# Fitting a nanobody to a putative NUDIX hydrolase

How can a binder cover exposed aromatic rings without stranding the charges beside them? Our target, a putative NUDIX hydrolase, poses this problem across a site of strands and loops. Every structure and outcome here is computed, not measured.

Target: MSVKNFVRVIIQNEKGELLVIFEKKWNCWVFPGGKIEPNEAPLEAAKREAFEETNLVIEDLEIVAEKVFSGKNQSCIGYLVKVNRYSGEVKNKELEKIADIKFKQIDYEFAVNRLFYAIEF

Starting nanobody: QVQLVESGGGLVQAGGSLRLSCAASGFTFSLAIMYWYRQAPGKEREWVAAINLGVGITRYADSVKGRFTISRDNAKNTVYLQMNSLKPEDTAVYYCNVEERIASLYTEDYWGQGTQVTVSA

Folding the sequences together gives this model.
């Protein structure tokens, strides 16, 4: 039985802006991220998902928050990963799922408290 | 406890109209997508229409475009399917289904019991 875990990553540029993606299905902005695969550590999932979605190579990672989400029939664990160094150029590598990717000015403390919620600007 | 109650089915002559309702409760409406599916005797269940309850964006199967309209009344927690220009091939049990987001990457889904629509030639 697979564990229901996921990761979201905070990637910040030199201007202090955070990278966000627009999900087509849910019509909202979220941090880059994805489901953690079986036998994959959260930081490994963070590196894989950042590259798969945004083309960025991320390094010097730390988990800064985790939260349990309880539905009526299941629970899952989300990890928020701070990225201290990244390289590459942002590209949308999942056009069928992601409508837009951009850096936006978002308060860091607000971001940490909004682990998986949609981000309104 | 999620509850989905379909109503509005019945017998109608080809070319006629029916309006189906799905009264829903027990989930966060703005974090959900609601669907109509149908299943004819001896056939697999097929998707008909969808509405994102938070923003109101709709989608339709090709077989019903221009004839069916999905809509919502968030104040009444109800989703509707207006079916016009009905054909005998629209005969099926119609189900409402809700997909509720419990975390940014995980959902739970629930099904109603269905309502019969019969279109006579």
């Amino acid at each position: 039985m697979s564990v229901k875990n996921f990761v979201r990553v905070i990637i910040q540029n030199e201007k202090g802006e955070l990278l966000v993606i627009f999900e087509k299905k849910w019509n909202c902005w979220v941090f880059p991220g994805g489901k953690i695969e079986p036998n994959e550590a959260p930081l490994e999932a963070a590196k894989r998902e950042a590259f798969e979605e945004t083309n960025l190579v991320i390094e010097d990672l730390e988990i800064v928050a985790e939260k349990v989400f309880s539905g009526k029939n299941q629970s899952c664990i989300g990890y928020l990963v701070k990225v201290n160094r990244y390289s590459g150029e942002v590209k949308n590598k999942e056009l069928e799922k992601i409508a837009d990717i951009k850096f936006k000015q978002i308060d860091y403390e607000f971001a940490v408290n909004r682990l998986f919620y949609a981000i309104e600007f | 406890q999620v509850q989905l109650v379909e109503s509005g089915g019945g017998l109608v002559q080809a070319g006629g109209s029916l309006r189906l309702s799905c009264a829903a409760s027990g989930f966060t409406f703005s974090l959900a997508i609601m669907y109509w599916y149908r299943q004819a005797p001896g056939k697999e269940r097929e998707w008909v229409a969808a509405i994102n309850l938070g923003v109101g964006i709709t989608r339709y199967a090709d077989s019903v475009k221009g004839r069916f309209t999905i809509s919502r009344d968030n104040a009444k927690n109800t989703v509707y399917l207006q079916m016009n220009s009905l054909k005998p091939e629209d005969t099926a049990v119609y189900y409402c289904n809700v997909e509720e987001r419990i975390a940014s990457l995980y959902t739970e889904d629930y099904w109603g019991q269905g309502t019969q629509v019969t279109v006579s030639a």

Numbering is sequential along each chain and follows no antibody scheme. Each round edits the template, meaning the best binder so far, and is judged against it.

## Round 1

Problem: Would you expect Leu105Phe and Tyr106Phe, in the binder's CDR3 loop, to destabilise the complex?

Solution: No, it is predicted to be stabilised. Phe105 keeps leucine's contacts with target Phe6, Arg8 and Gly34 and adds Gly33 and Lys35. Tyr106 rests on target Cys76, while Phe106 also reaches Val3, Phe69, Ser70, Gly71, Gln74 and Ser75. Broader packing probably outweighs the hydrogen bonds that binder Glu108 loses. Both edits enter the template.

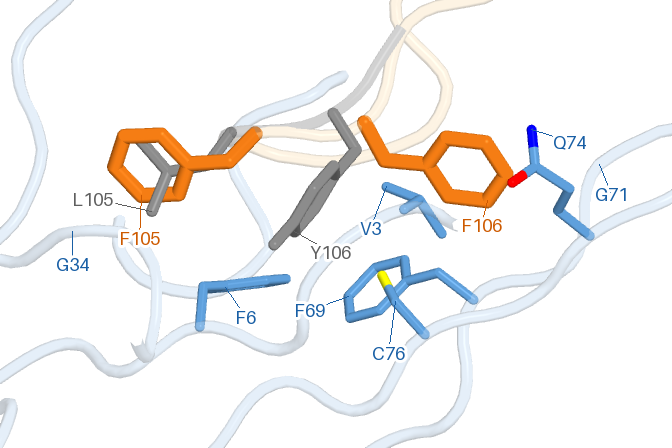
Leu105Phe and Tyr106Phe near target Phe6, Phe69 and Cys76, with old side chains gray, new ones orange and target residues blue. Dashes in these pictures mark polar contacts in a single prediction; some don't hold up in repeat predictions, and the text doesn't count them.

## Round 2

Problem: Do Leu31Ile in CDR1 and Phe105Arg make a better binder?

Solution: No, a far worse one is predicted, with no reliable pose. Leu31 only grazes target Trp26. Arg105 would bring a positive charge where phenylalanine lies against target Arg8 and Lys35, a plausible but unisolated cause.

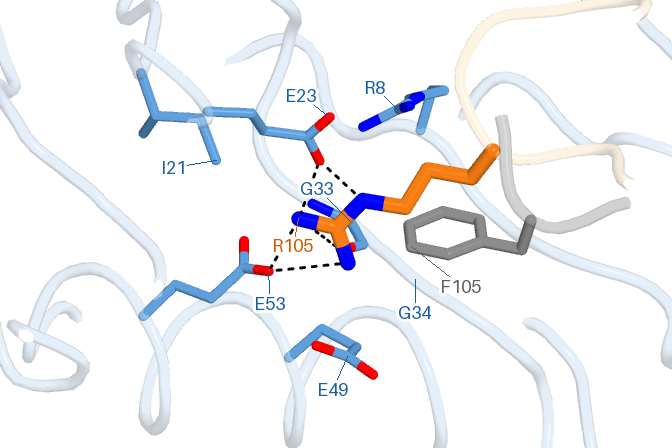
Phe105Arg near target Arg8, Glu23 and Gly34.

## Round 3

Problem: How does Gly54Arg in CDR2 alter the interaction?

Solution: The predicted interaction is enhanced. Glycine makes no lasting contact, whereas arginine hydrogen-bonds to the backbone of target Trp26 and Asn27 and forms a salt bridge with Glu120. Its reach and positive charge seem to suit these oxygen partners. Arg54 joins the template.

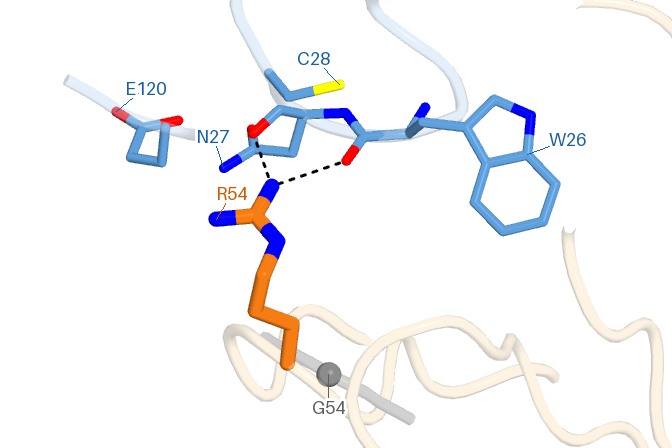
Gly54Arg near target Trp26, Asn27 and Glu120.

## Round 4

Problem: Hypothetically, would Tyr35Phe in CDR1 and Arg101Tyr in CDR3 make binding worse or better?

Solution: Far worse, by prediction, and the pose becomes uncertain. Tyr35 only brushes target Lys25. Arg101, though close to positive target Arg8, lies against Trp26 and pairs with Glu23. Tyrosine cannot form that salt bridge, which may explain the loss.

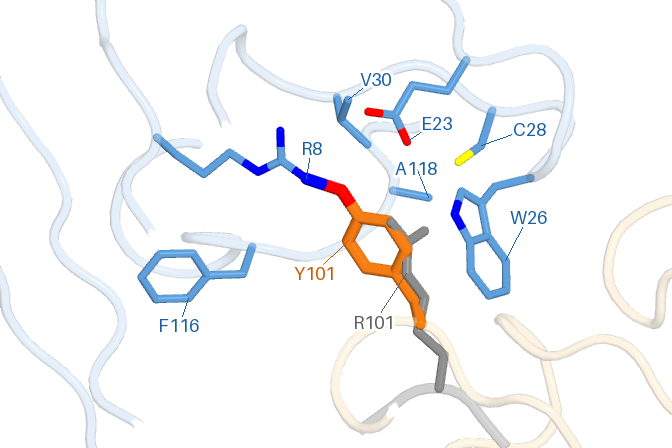
Arg101Tyr near target Arg8, Glu23 and Trp26.

## Round 5

Problem: Would the CDR3 variant with Phe106Ile and Glu108Asp outcompete the template?

Solution: No, it is predicted to lose heavily. Asp108 preserves glutamate's contacts with target Gly71 and Lys72. Ile106 gives up target Phe69, Ser70 and Gly71, suggesting that a branched side chain covers this patch less well than phenylalanine.

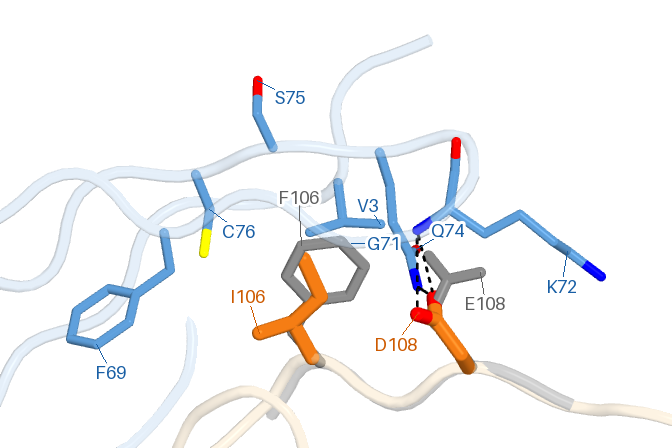
Phe106Ile and Glu108Asp near target Phe69, Gly71 and Lys72.

## Round 6

Problem: Would you expect Ile102Glu and Thr107Ser in CDR3 to destabilise the complex?

Solution: Yes, severe destabilisation is predicted, with no dependable pose. Ile102 lies against target Phe69, and Thr107 against Trp26. Adding a charge beside one ring and removing a methyl beside the other could both cost nonpolar packing.

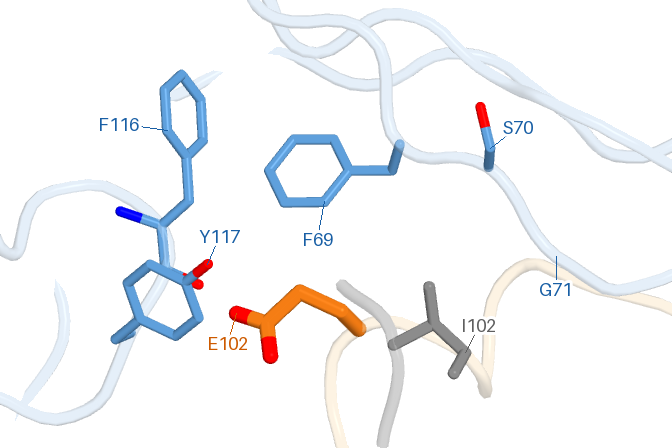
Ile102Glu near target Phe69 and Gly71.

## Round 7

Problem: Does Ile33Asp in CDR1 make a better binder?

Solution: No, the prediction is much worse, and the pose is unresolved. Ile33 sits against target Lys25 and Trp26. Aspartate might attract the lysine, but this lone edit suggests that nonpolar cover matters more.

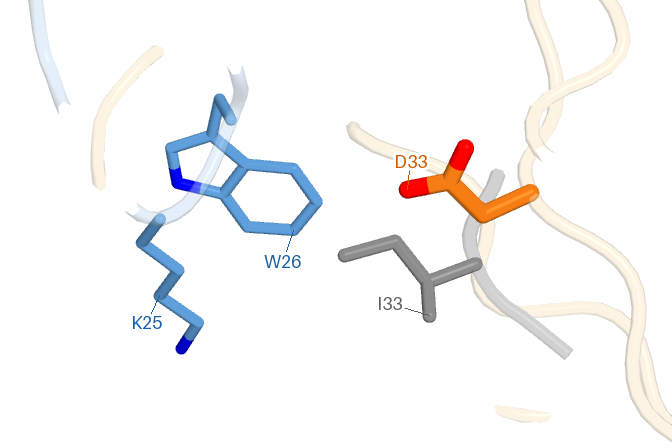
Ile33Asp beside target Lys25 and Trp26.

## Round 8

Problem: How does Arg101Glu alter the interaction?

Solution: The predicted interaction is greatly diminished. Glutamate still touches target Trp26 and removes the like-charge pairing with Arg8, but loses the salt bridge to Glu23. That bridge apparently outweighs the repulsion arginine tolerates.

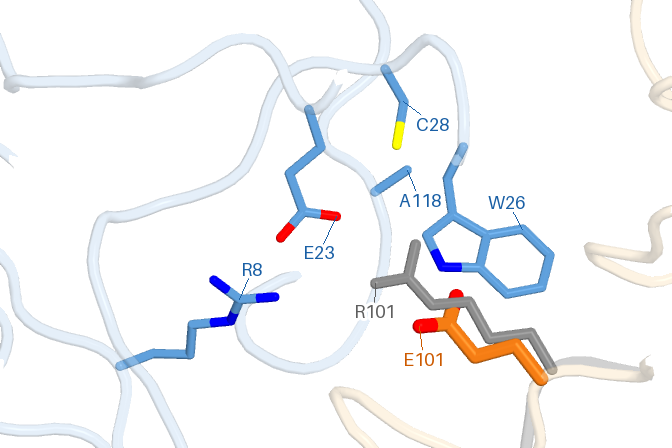
Arg101Glu near target Arg8, Glu23 and Trp26.

## Round 9

Problem: Hypothetically, would Arg101Met and Phe105Tyr make binding worse or better?

Solution: Worse, in the prediction. Met101 keeps target Trp26 but not Glu23. Tyr105 loses target Lys35 while hydrogen-bonding to Glu23, Glu53 and the Gly33 backbone. These bonds may partly offset the missing salt bridge, although binder Arg54 also parts from target Glu120.

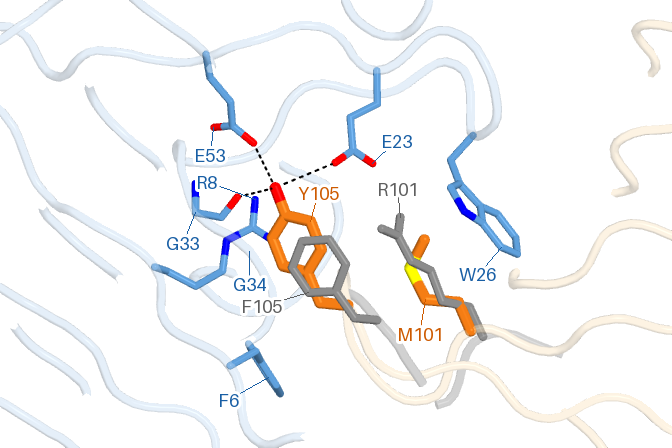
Arg101Met and Phe105Tyr near target Glu23, Trp26 and Glu53.

## Round 10

Problem: Would the variant with Ile33Val and, in CDR2, Asn52Gly outcompete the template?

Solution: No, it is expected to fall far behind, and no clear pose emerges. Valine offers target Lys25 and Trp26 less surface. Glycine removes the side chain at 52, where asparagine hydrogen-bonds to the target's Trp26 backbone, and may loosen the loop. Either could contribute.

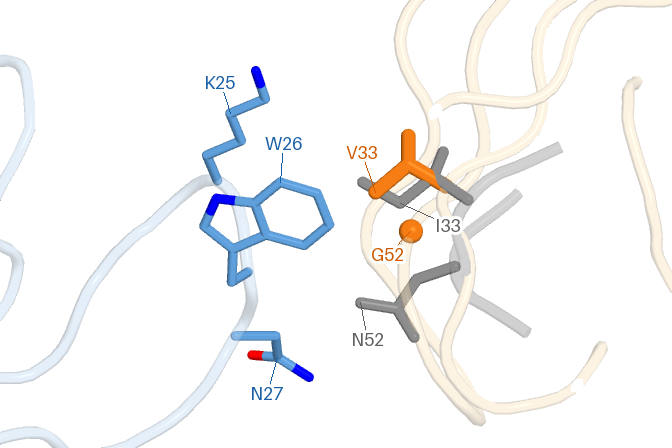
Ile33Val and Asn52Gly near target Lys25, Trp26 and Asn27.

## Round 11

Problem: Would you expect Ser104Gly and Phe106Tyr in CDR3 to destabilise the complex?

Solution: Yes, sharply in the prediction, leaving no trustworthy pose. Ser104 touches target Phe6 and hydrogen-bonds to Arg8 with a hydroxyl that glycine lacks. Tyr106 restores the residue that packs narrowly in the starting design, so both edits are suspects.

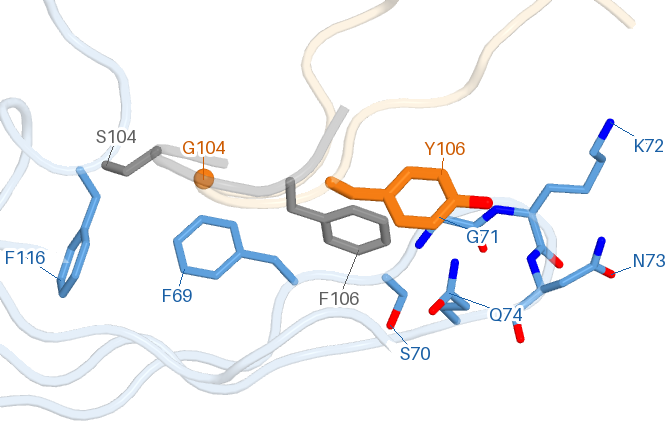
Ser104Gly and Phe106Tyr, laid onto the template's pose, with target Phe69, Gly71 and Gln74.

## Round 12

Problem: Do Arg101Phe and Ala103Asp in CDR3 make a better binder?

Solution: No, a far poorer one is predicted. Asp103 keeps alanine's contacts with target Phe6 and Phe69, adds Phe116 and pairs with Arg8. Phe101 retains only target Trp26, and some CDR2 contacts disappear. The new salt bridge may not repay losing Glu23's partner and placing a charge among rings.

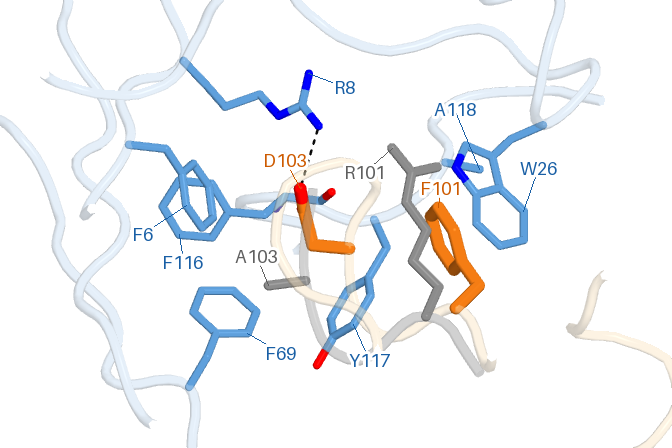
Arg101Phe and Ala103Asp near target Phe6, Arg8 and Trp26.

## Round 13

Problem: How do Ala103Arg and Phe106Leu alter the interaction?

Solution: The predicted interaction is much diminished, with no settled pose. Arginine may crowd the spot alanine occupies against target Phe6 and Phe69, while leucine lacks the flat face that Phe106 spreads over its patch.

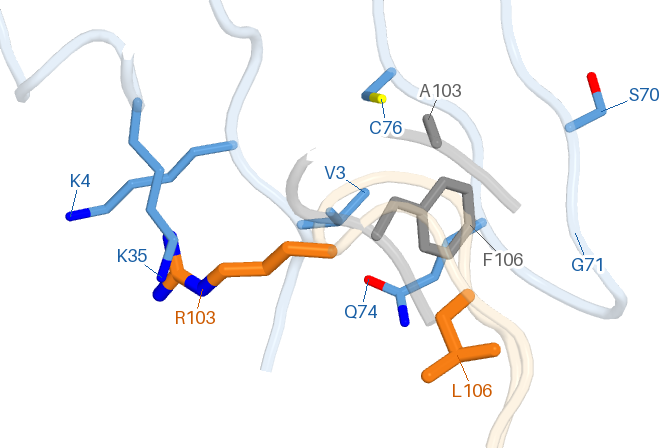
Ala103Arg and Phe106Leu, laid onto the template's pose, with target Val3, Gly71 and Cys76.

## Round 14

Problem: Hypothetically, would Val55Asn in CDR2 and Phe106Tyr make binding worse or better?

Solution: Much worse, as modelled. Asn55 touches target Asn27 as valine does, but binder Arg54 loses its hydrogen bonds to the target backbone. Tyr106 keeps only target Val3 and Cys76, again suggesting that its hydroxyl hinders broad packing.

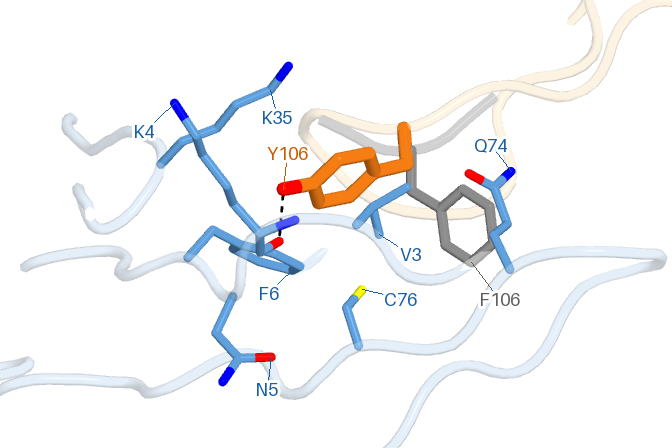
Phe106Tyr near target Val3, Gln74 and Cys76.

## Round 15

Problem: Would the variant with Ile102Leu and Ala103Val outcompete the template?

Solution: No, it is predicted to trail badly, without a credible pose. Both original residues touch target Phe69, and Ala103 also meets Phe6. The edits stay nonpolar, so shape may be the difficulty, though the contacts cannot confirm it.

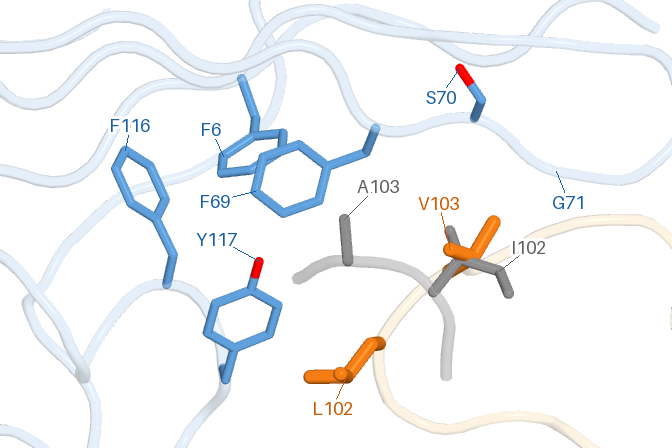
Ile102Leu and Ala103Val, laid onto the template's pose, with target Phe6 and Phe69.

## Round 16

Problem: Would you expect Arg54Asp and Ser104Ala to destabilise the complex?

Solution: Yes, strong destabilisation is predicted. Asp54 holds none of arginine's contacts with target Trp26, Asn27 and Glu120. Ala104 touches target Arg8 but loses the hydrogen bond and the contact with Phe6. Both losses probably count.

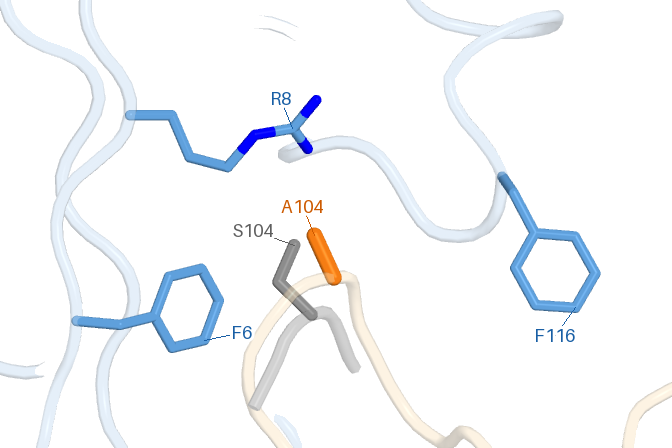
Ser104Ala near target Phe6 and Arg8.

## Round 17

Problem: Do Glu99Tyr and Ile102Tyr in CDR3 make a better binder?

Solution: No, a much weaker one is predicted, and its placement is uncertain. Glu99 lies against target Trp26 and forms a salt bridge with Lys25 that tyrosine cannot reproduce. A ring at 102 may also crowd target Phe69.

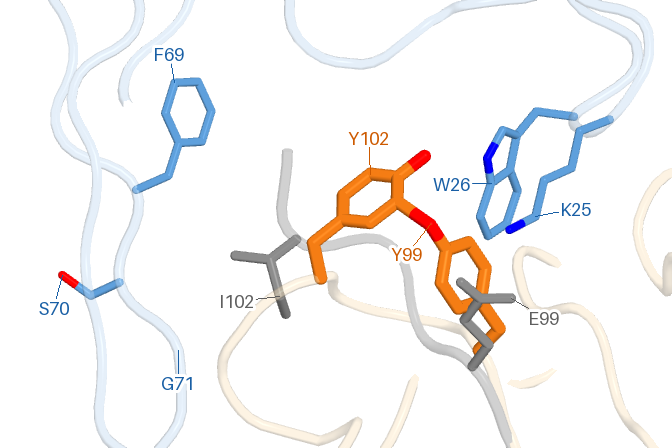
Glu99Tyr and Ile102Tyr, laid onto the template's pose, with target Lys25, Trp26 and Phe69.

## Round 18

Problem: How do Leu31Arg and Asn52Val alter the interaction?

Solution: The predicted interaction is enhanced. Arg31 grazes target Trp26, as leucine does, and also Tyr117. Val52 gives up asparagine's hydrogen bond and only skims target Lys25 and Trp26. Meanwhile binder Ile57 leaves target Asn27, and binder Arg59 settles against Lys25, hydrogen-bonding to the Lys24 and Lys25 backbone. The benefit may therefore be indirect. Both edits enter the template.

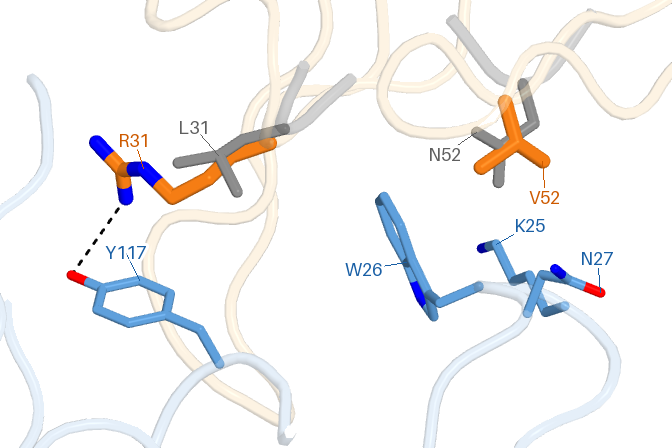
Leu31Arg and Asn52Val near target Lys25, Trp26 and Tyr117.

## What this target wants

The best design carries Leu31Arg, Asn52Val, Gly54Arg, Leu105Phe and Tyr106Phe. It is predicted to bind far better than the start, with a confidently modelled interface.

Final nanobody: QVQLVESGGGLVQAGGSLRLSCAASGFTFSRAIMYWYRQAPGKEREWVAAIVLRVGITRYADSVKGRFTISRDNAKNTVYLQMNSLKPEDTAVYYCNVEERIASFFTEDYWGQGTQVTVSA

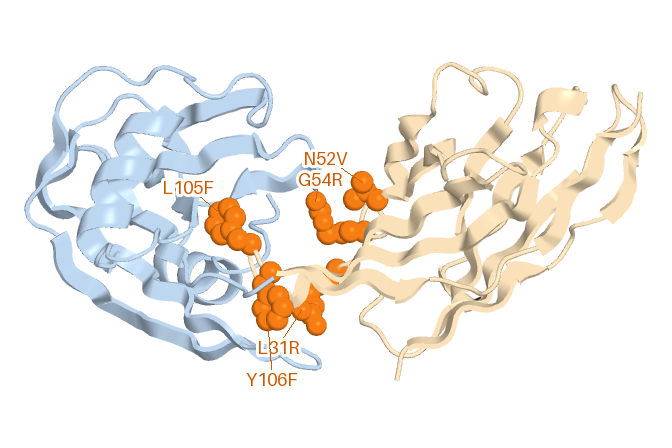
The final complex, with the target pale blue, the binder pale orange and side chains that differ from the start as orange spheres.

In the binder's CDR3, the predictions favor phenylalanine at 105, against target Phe6 and Arg8, and at 106, against Val3, Gly71 and Cys76. They also favor keeping Ile102, a small Ala103 and the hydroxyl of Ser104, though these are tested only in paired edits.

Around target Trp26, they favor nonpolar Ile33 and matched charges: binder Arg54 for target Glu120, Arg101 for Glu23 and Glu99 for Lys25. Binder Arg54, Arg59 and Glu108 also hydrogen-bond to the target's backbone.

The clearest things to avoid are acidic side chains at binder positions 33 and 101. Paired edits further argue against any replacement of Arg101, and against tyrosine or branched side chains at 106.